# Side-chain requirements of a minibinder against a Nitrospira cupin

The target was a cupin type-2 domain-containing protein from Nitrospira, and the binder was a helical miniprotein of 88 residues.

Target sequence: MRDSVATFTEASPMAVFDVGAQLESVRLQDPAQAEKDRTVILLKTESLRLIFRSFSEGASLPTHKAPGPITVQVLDGQIEFTAGTRTTPVRKGEVLALESGVPHSVKALSDSAILITVAVRPESS

Starting binder: SIKKKVIEKFIEYLEEYKDDLGDDYDELVKEFKRLEDQEITAKKLKKLLKKTKKIFKKISKEAAEDFEDFFLNQINKLNSNLTLQLLI

Structure prediction before any mutation:
Amino acid sequence: MRDSVATFTEASPMAVFDVGAQLESVRLQDPAQAEKDRTVILLKTESLRLIFRSFSEGASLPTHKAPGPITVQVLDGQIEFTAGTRTTPVRKGEVLALESGVPHSVKALSDSAILITVAVRPESS
Amino acid sequence: SIKKKVIEKFIEYLEEYKDDLGDDYDELVKEFKRLEDQEITAKKLKKLLKKTKKIFKKISKEAAEDFEDFFLNQINKLNSNLTLQLLI
Repeated sequence: MRDSVATFTEASPMAVFDVGAQLESVRLQDPAQAEKDRTVILLKTESLRLIFRSFSEGASLPTHKAPGPITVQVLDGQIEFTAGTRTTPVRKGEVLALESGVPHSVKALSDSAILITVAVRPESS
Repeated sequence: SIKKKVIEKFIEYLEEYKDDLGDDYDELVKEFKRLEDQEITAKKLKKLLKKTKKIFKKISKEAAEDFEDFFLNQINKLNSNLTLQLLI
């Protein structure tokens, strides 16, 4: 039996995602069982990925590279984003954009939630 | 354990493609079973996914993409931080 991630078809070329519901879901979790560090793949196609991510304060994502340029929109809280030698806070209401191939890492400065868009480059490794 | 269940799901998935995978089937089953005895890191998962996708691509591009989606969903059950590291 196969699980699949959301993608487009000719019959479904448009999708709407309720990220507010994702935020509410994180806030309503039982603290004793909470996975505050959740990753939800909203959309994954050949050229586009849309990912919801929540972080607990102090949680981090180690340095890595994306298969194309990305945006990171902070939906709640704040994060510290490091790209190359630059480190900057990014707060609720702000959006960061990063060019392809730049190594980057994330640290949550507070309990936070972000929406990540990845524009996947064709035939990059 | 959740790790054991995830690995069992990978083995079940591979078995559905046994005839299509041919000689590669036994090697892939060994590789996925080996995860039971290892610390699972993003580096190991990236390598395993890349190798397995290459093999599935011999069947078709769609088969490789379907496997990747399944792989990511299973890893997400195990550790959502690992899933994120594979995606961004």

The target site combined hydrophobic strand residues (I41, I51, L61, I116 and V118) with basic ones (K44, R49 and R53), bordered by loops carrying R2, D3 and H64. The starting binder met it through helix 4, helix 5 and its terminal residue. All structures and changes in binding described here came from computation, not experiment. Each variant was made from and compared with the reference, meaning the best design at that point.

## Helix 5 and the target strands

The first variant combined Y17R, E68K, S80G and L84V, and the predicted outcome for engagement of the target was a large loss. In the reference, binder E68 formed a salt bridge with target K44, S80 hydrogen-bonded to the target D37 backbone, and L84 lay against target T39, R53 and L61. The variant could not be placed reliably. Charge repulsion and reduced packing were plausible causes, but could not be separated.

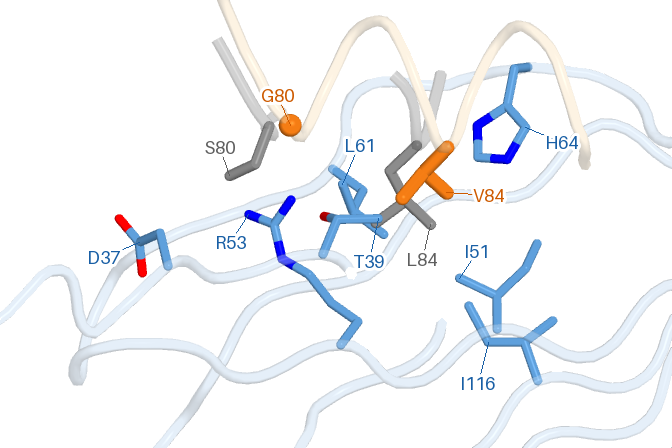
Binder L84V and S80G near target D37, T39, R53 and L61, with old side chains gray, new ones orange and target residues blue. In every panel, a dashed line is a polar contact in that particular model; the discussion ignores those that don't recur across predictions.

N73V with Q85M yielded a binder predicted to grip the target more firmly. Both positions kept their partners, V73 lying against target D3 and M85 against target L61 and P62. Nearby, binder N81 gained packing with target L61, and binder L84 with target I116. Methionine may have suited its nonpolar neighbours better than glutamine, although neither substitution was tested alone. Both were carried forward.

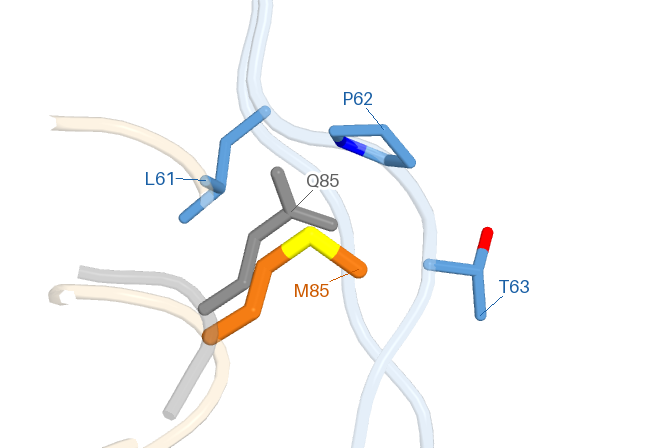
Binder Q85M beside target L61, P62 and T63.

Predicted affinity for the D69L and L84E variant fell sharply. Binder E84 formed a salt bridge with target R53 but gave up the leucine's contacts with target T39, I51 and I116. Binder L69 still touched target V5 but could no longer pair its charge with target K44. The new ion pair apparently did not repay these losses.

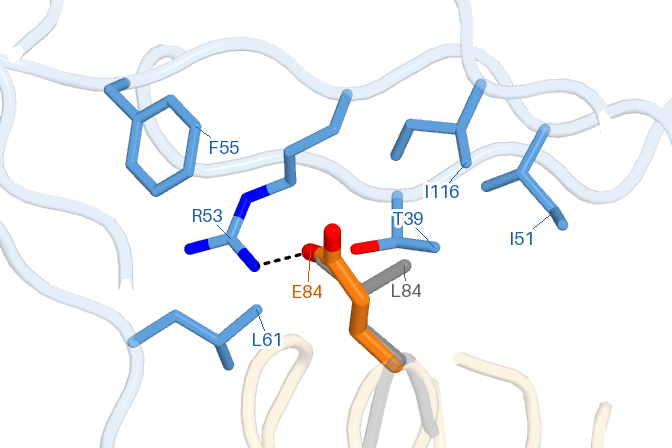
Binder L84E among target T39, I51, R53, L61 and I116.

## Helix 4 and the binder's C-terminus

For V73A with N76D, the computed result was a loss of binding. Alanine no longer reached target D3 consistently, and aspartate lost the asparagine's hydrogen bond to the target T39 backbone, perhaps because a carboxylate cannot donate one. The salt bridge from binder K77 to target D3 also disappeared.

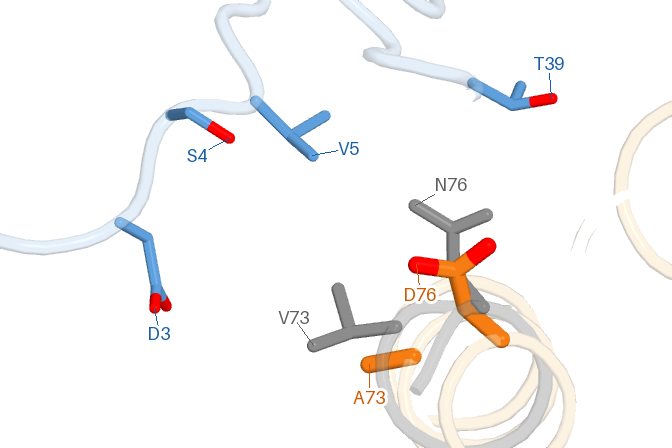
Binder V73A and N76D near target D3, S4, V5 and T39.

Together, K61L, E68Q, L87F and I88F gave a binder expected to hold the target less firmly. The helix 4 substitutions removed salt bridges to target E46 and K44, although binder Q68 hydrogen-bonded to the latter. Binder F87 lost contact with target I51, while F88 exchanged target V118 for I70, V72 and H104. The ring's longer reach thus brought no net benefit in this combination.

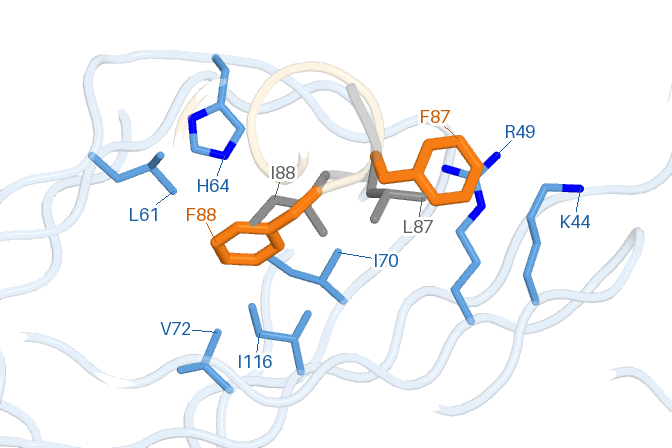
Binder I88F and L87F among target K44, R49, H64, I70 and V72.

With V73I alone, predicted affinity stayed about the same. Isoleucine extended the contact from target D3 to S4 and V5, while binder Q74 lost its hydrogen bond to target D3. These changes may have cancelled, and the reference kept valine.

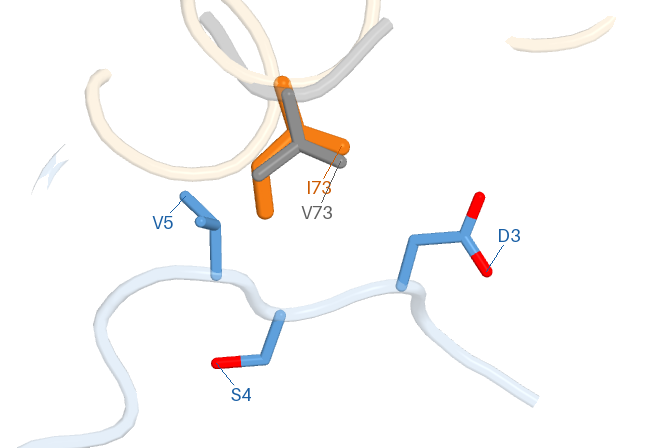
Binder V73I beside target D3, S4 and V5.

The modelled outcome of E65N, F70E, L84G and I88S was a severe loss of engagement, with no dependable bound arrangement. In the reference, binder L84 and I88 both rested against target L61 and I116, E65 paired with target K44, and F70 only grazed target D3. Removing so much nonpolar surface at positions 84 and 88 was a likely contributor.

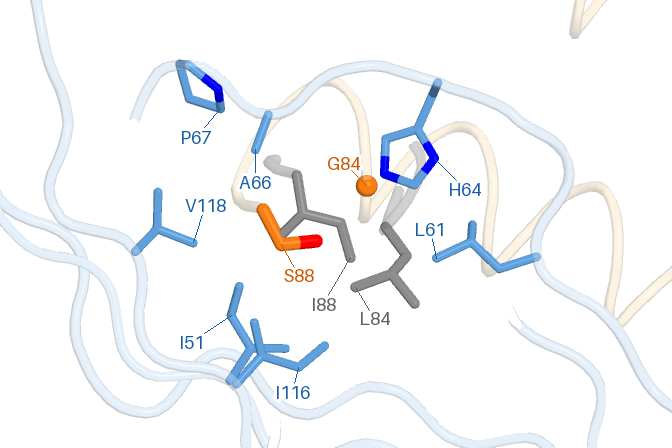
Binder I88S and L84G near target I51, L61, H64, I116 and V118.

K61E, E65Y, L84M and L87R produced a binder predicted to grip far more weakly, and its position on the target was uncertain. The substitutions replaced the salt-bridge partners of target E46 and K44 and altered both interface leucines of helix 5. Binder L87 had lain among target I41, K44, R49 and I51, a hydrophobic and positively charged setting that probably disfavored arginine.

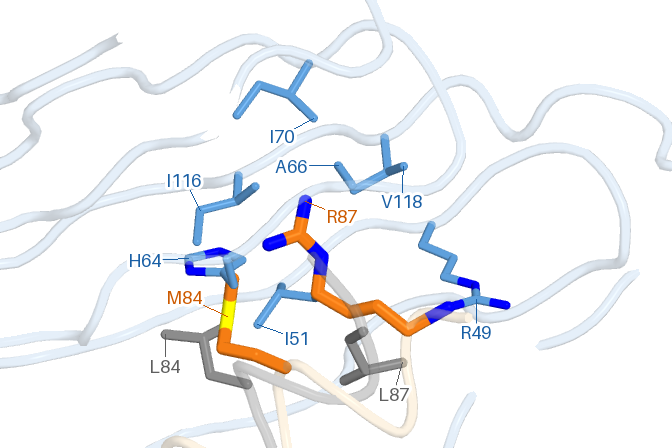
Binder L87R and L84M near target R49, I51, H64 and I116.

Predicted affinity for the I88T variant went up. Isoleucine had made packing contacts with target L61, H64, I116 and V118. Threonine kept those with I116 and V118 and hydrogen-bonded to target H64, while its backbone bonded to target A66 and H104. A branched side chain bearing both a methyl and a hydroxyl appeared to suit this partly polar pocket, and I88T entered the reference.

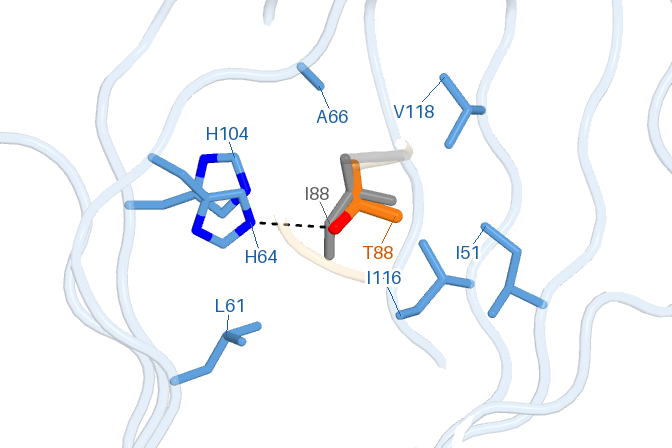
Binder I88T among target H64, A66, H104, I116 and V118.

## Helix 5 and the periphery of the interface

Combining E68R with M85A led to a large predicted loss, and no bound structure could be assigned with confidence. Arginine put a positive charge where glutamate had paired with target K44, while alanine removed most of a side chain that had covered target L61, P62 and H64. Either change could have been responsible.

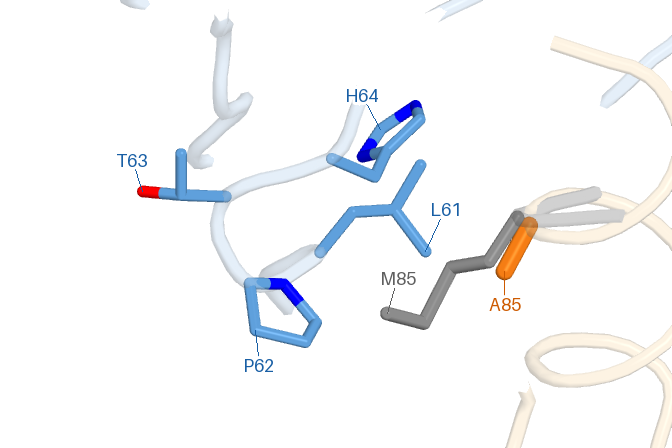
Binder M85A beside target L61, P62, T63 and H64.

Y13F, E65R, S80P and T83S yielded a binder with a firmer predicted hold on the target. Binder P80 gave up serine's hydrogen bond to target D37 but nestled against target R38 and T39, and its backbone gained a bond to target R53. Proline may also have stiffened this end of helix 5. Target R2 joined the interface, touching binder F13 and F70 and forming a salt bridge with binder E16. Binder R65 had no lasting contact, but the substitution removed a negative charge near target E46, while binder S83 only brushed target T39. All four substitutions were retained, their separate contributions unresolved.

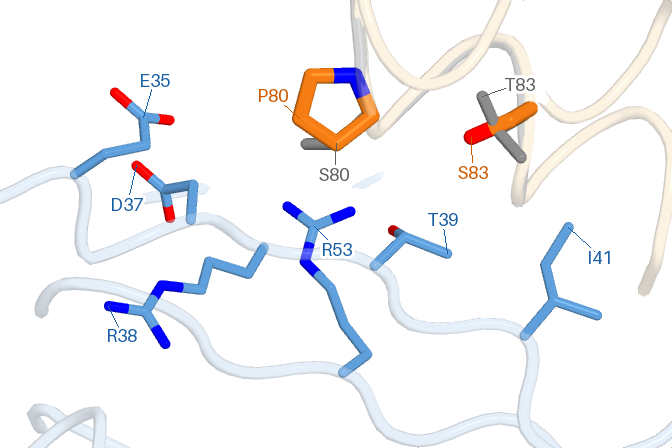
Binder S80P and T83S near target D37, R38, T39 and R53.

Computed affinity for the D69N and L84R variant dropped steeply, and its binding mode was left in doubt. Asparagine removed the charge with which binder D69 had engaged target K44. Arginine at position 84 would presumably have faced both repulsion from target R53 and the nonpolar surfaces of target L61 and I116.

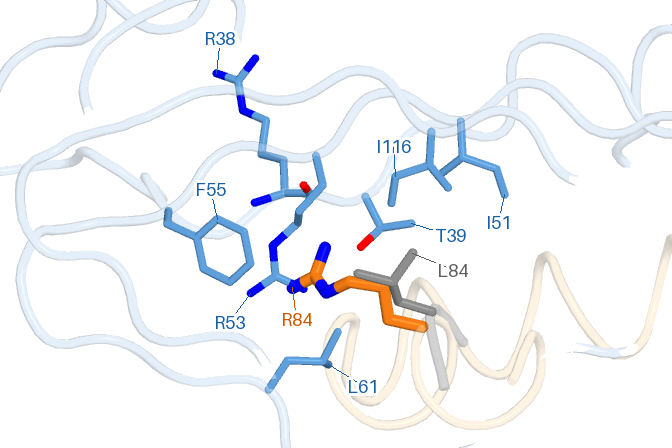
Binder L84R, with the variant laid onto the reference pose, near target T39, R53, L61 and I116.

The predicted effect of L84Y with M85N was a large loss of binding. Tyrosine reached target H64 but lost target T39, and asparagine kept only H64 of the methionine's target partners. Binder N81 also lost its bond to target S60, and binder L87 and T88 lost packing with target R49 and V118, respectively. This suggested a poorer fit along the whole helix.

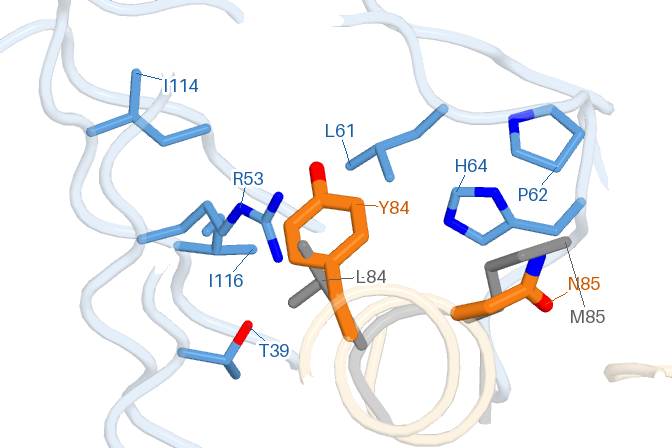
Binder L84Y and M85N among target T39, R53, L61, P62 and H64.

N81Q alone gave a binder expected to grip less firmly than the reference. Asparagine had hydrogen-bonded to target R53 and the S60 backbone while touching L61. Glutamine kept the S60 bond but lost the other contacts and leaned on target P62 instead. Binder L84 and T88 also lost contact with target I116 and V118, respectively. Because both side chains end in an amide, the extra methylene was the likely cause.

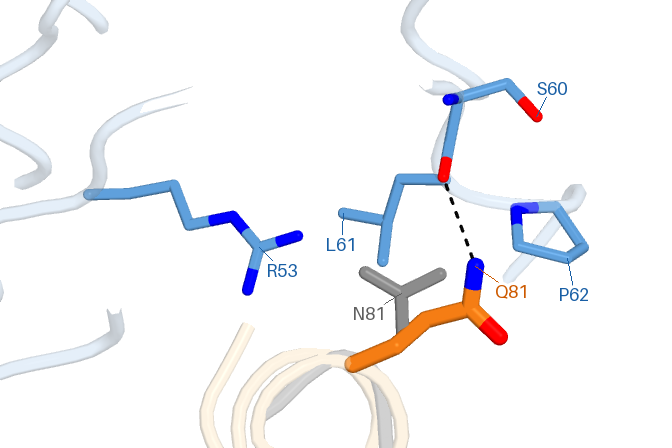
Binder N81Q beside target R53, S60, L61 and P62.

For the variant carrying I7V, D23K, R65Q and M85Q, predicted affinity went down. Binder positions 7 and 23 made no persistent target contact, and Q65 scarcely reached target K44 and E46. Binder Q85 retained the methionine's partners, although packing elsewhere against target I116 and V118 was lost. The result was consistent with a preference for methionine at position 85, without isolating it.

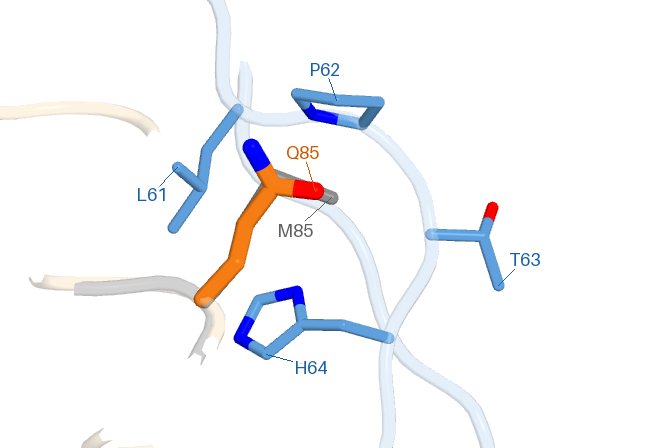
Binder M85Q beside target L61, P62, T63 and H64.

The outcome of binder I2R was essentially no change in predicted engagement. Neither side chain at this helix 1 position made sustained contact with the target, and the substitution was not kept.

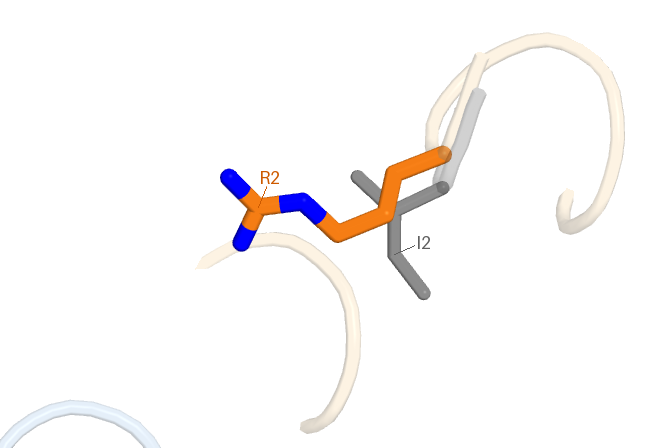
Binder I2R, with no target residue near enough to be drawn.

## The interface as a whole

The best design carried Y13F, E65R, N73V, S80P, T83S, Q85M and I88T. It was predicted to bind far better than the starting design, and its interface was modelled with confidence.

Final binder: SIKKKVIEKFIEFLEEYKDDLGDDYDELVKEFKRLEDQEITAKKLKKLLKKTKKIFKKISKEAARDFEDFFLVQINKLNPNLSLMLLT

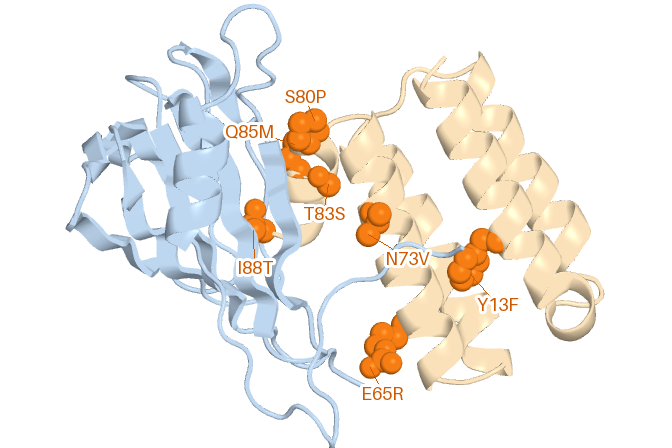
The final complex, with the target pale blue, the binder pale orange and side chains differing from the start as orange spheres.

The predictions favored a nonpolar face on helix 5, with binder L84 against target T39, R53, L61 and I116, binder M85 over target L61, P62 and H64, and binder L87 beside target I41 and I51. Every variant that replaced L84 fared far worse, whether the replacement was small, flexible, aromatic or charged, although each carried other substitutions too.

Around this face, the predictions favored short polar side chains, and here the evidence came from single substitutions. Asparagine at binder position 81 bridged target R53 and S60 where glutamine did not, and threonine at position 88 combined packing with hydrogen bonding. The preferred helix 4 offered acidic E68 and D69 to target K44, basic K77 to target D3, and the N76 amide to the target T39 backbone, with valine or isoleucine serving similarly at position 73. Binder P80 and F13 were supported only as part of a group.

The changes to avoid, on these predictions, were those that shrank or charged the nonpolar face, lengthened binder N81, or removed the acidic partners of target K44. An added salt bridge or a larger aromatic ring did not rescue variants that had given up existing contacts.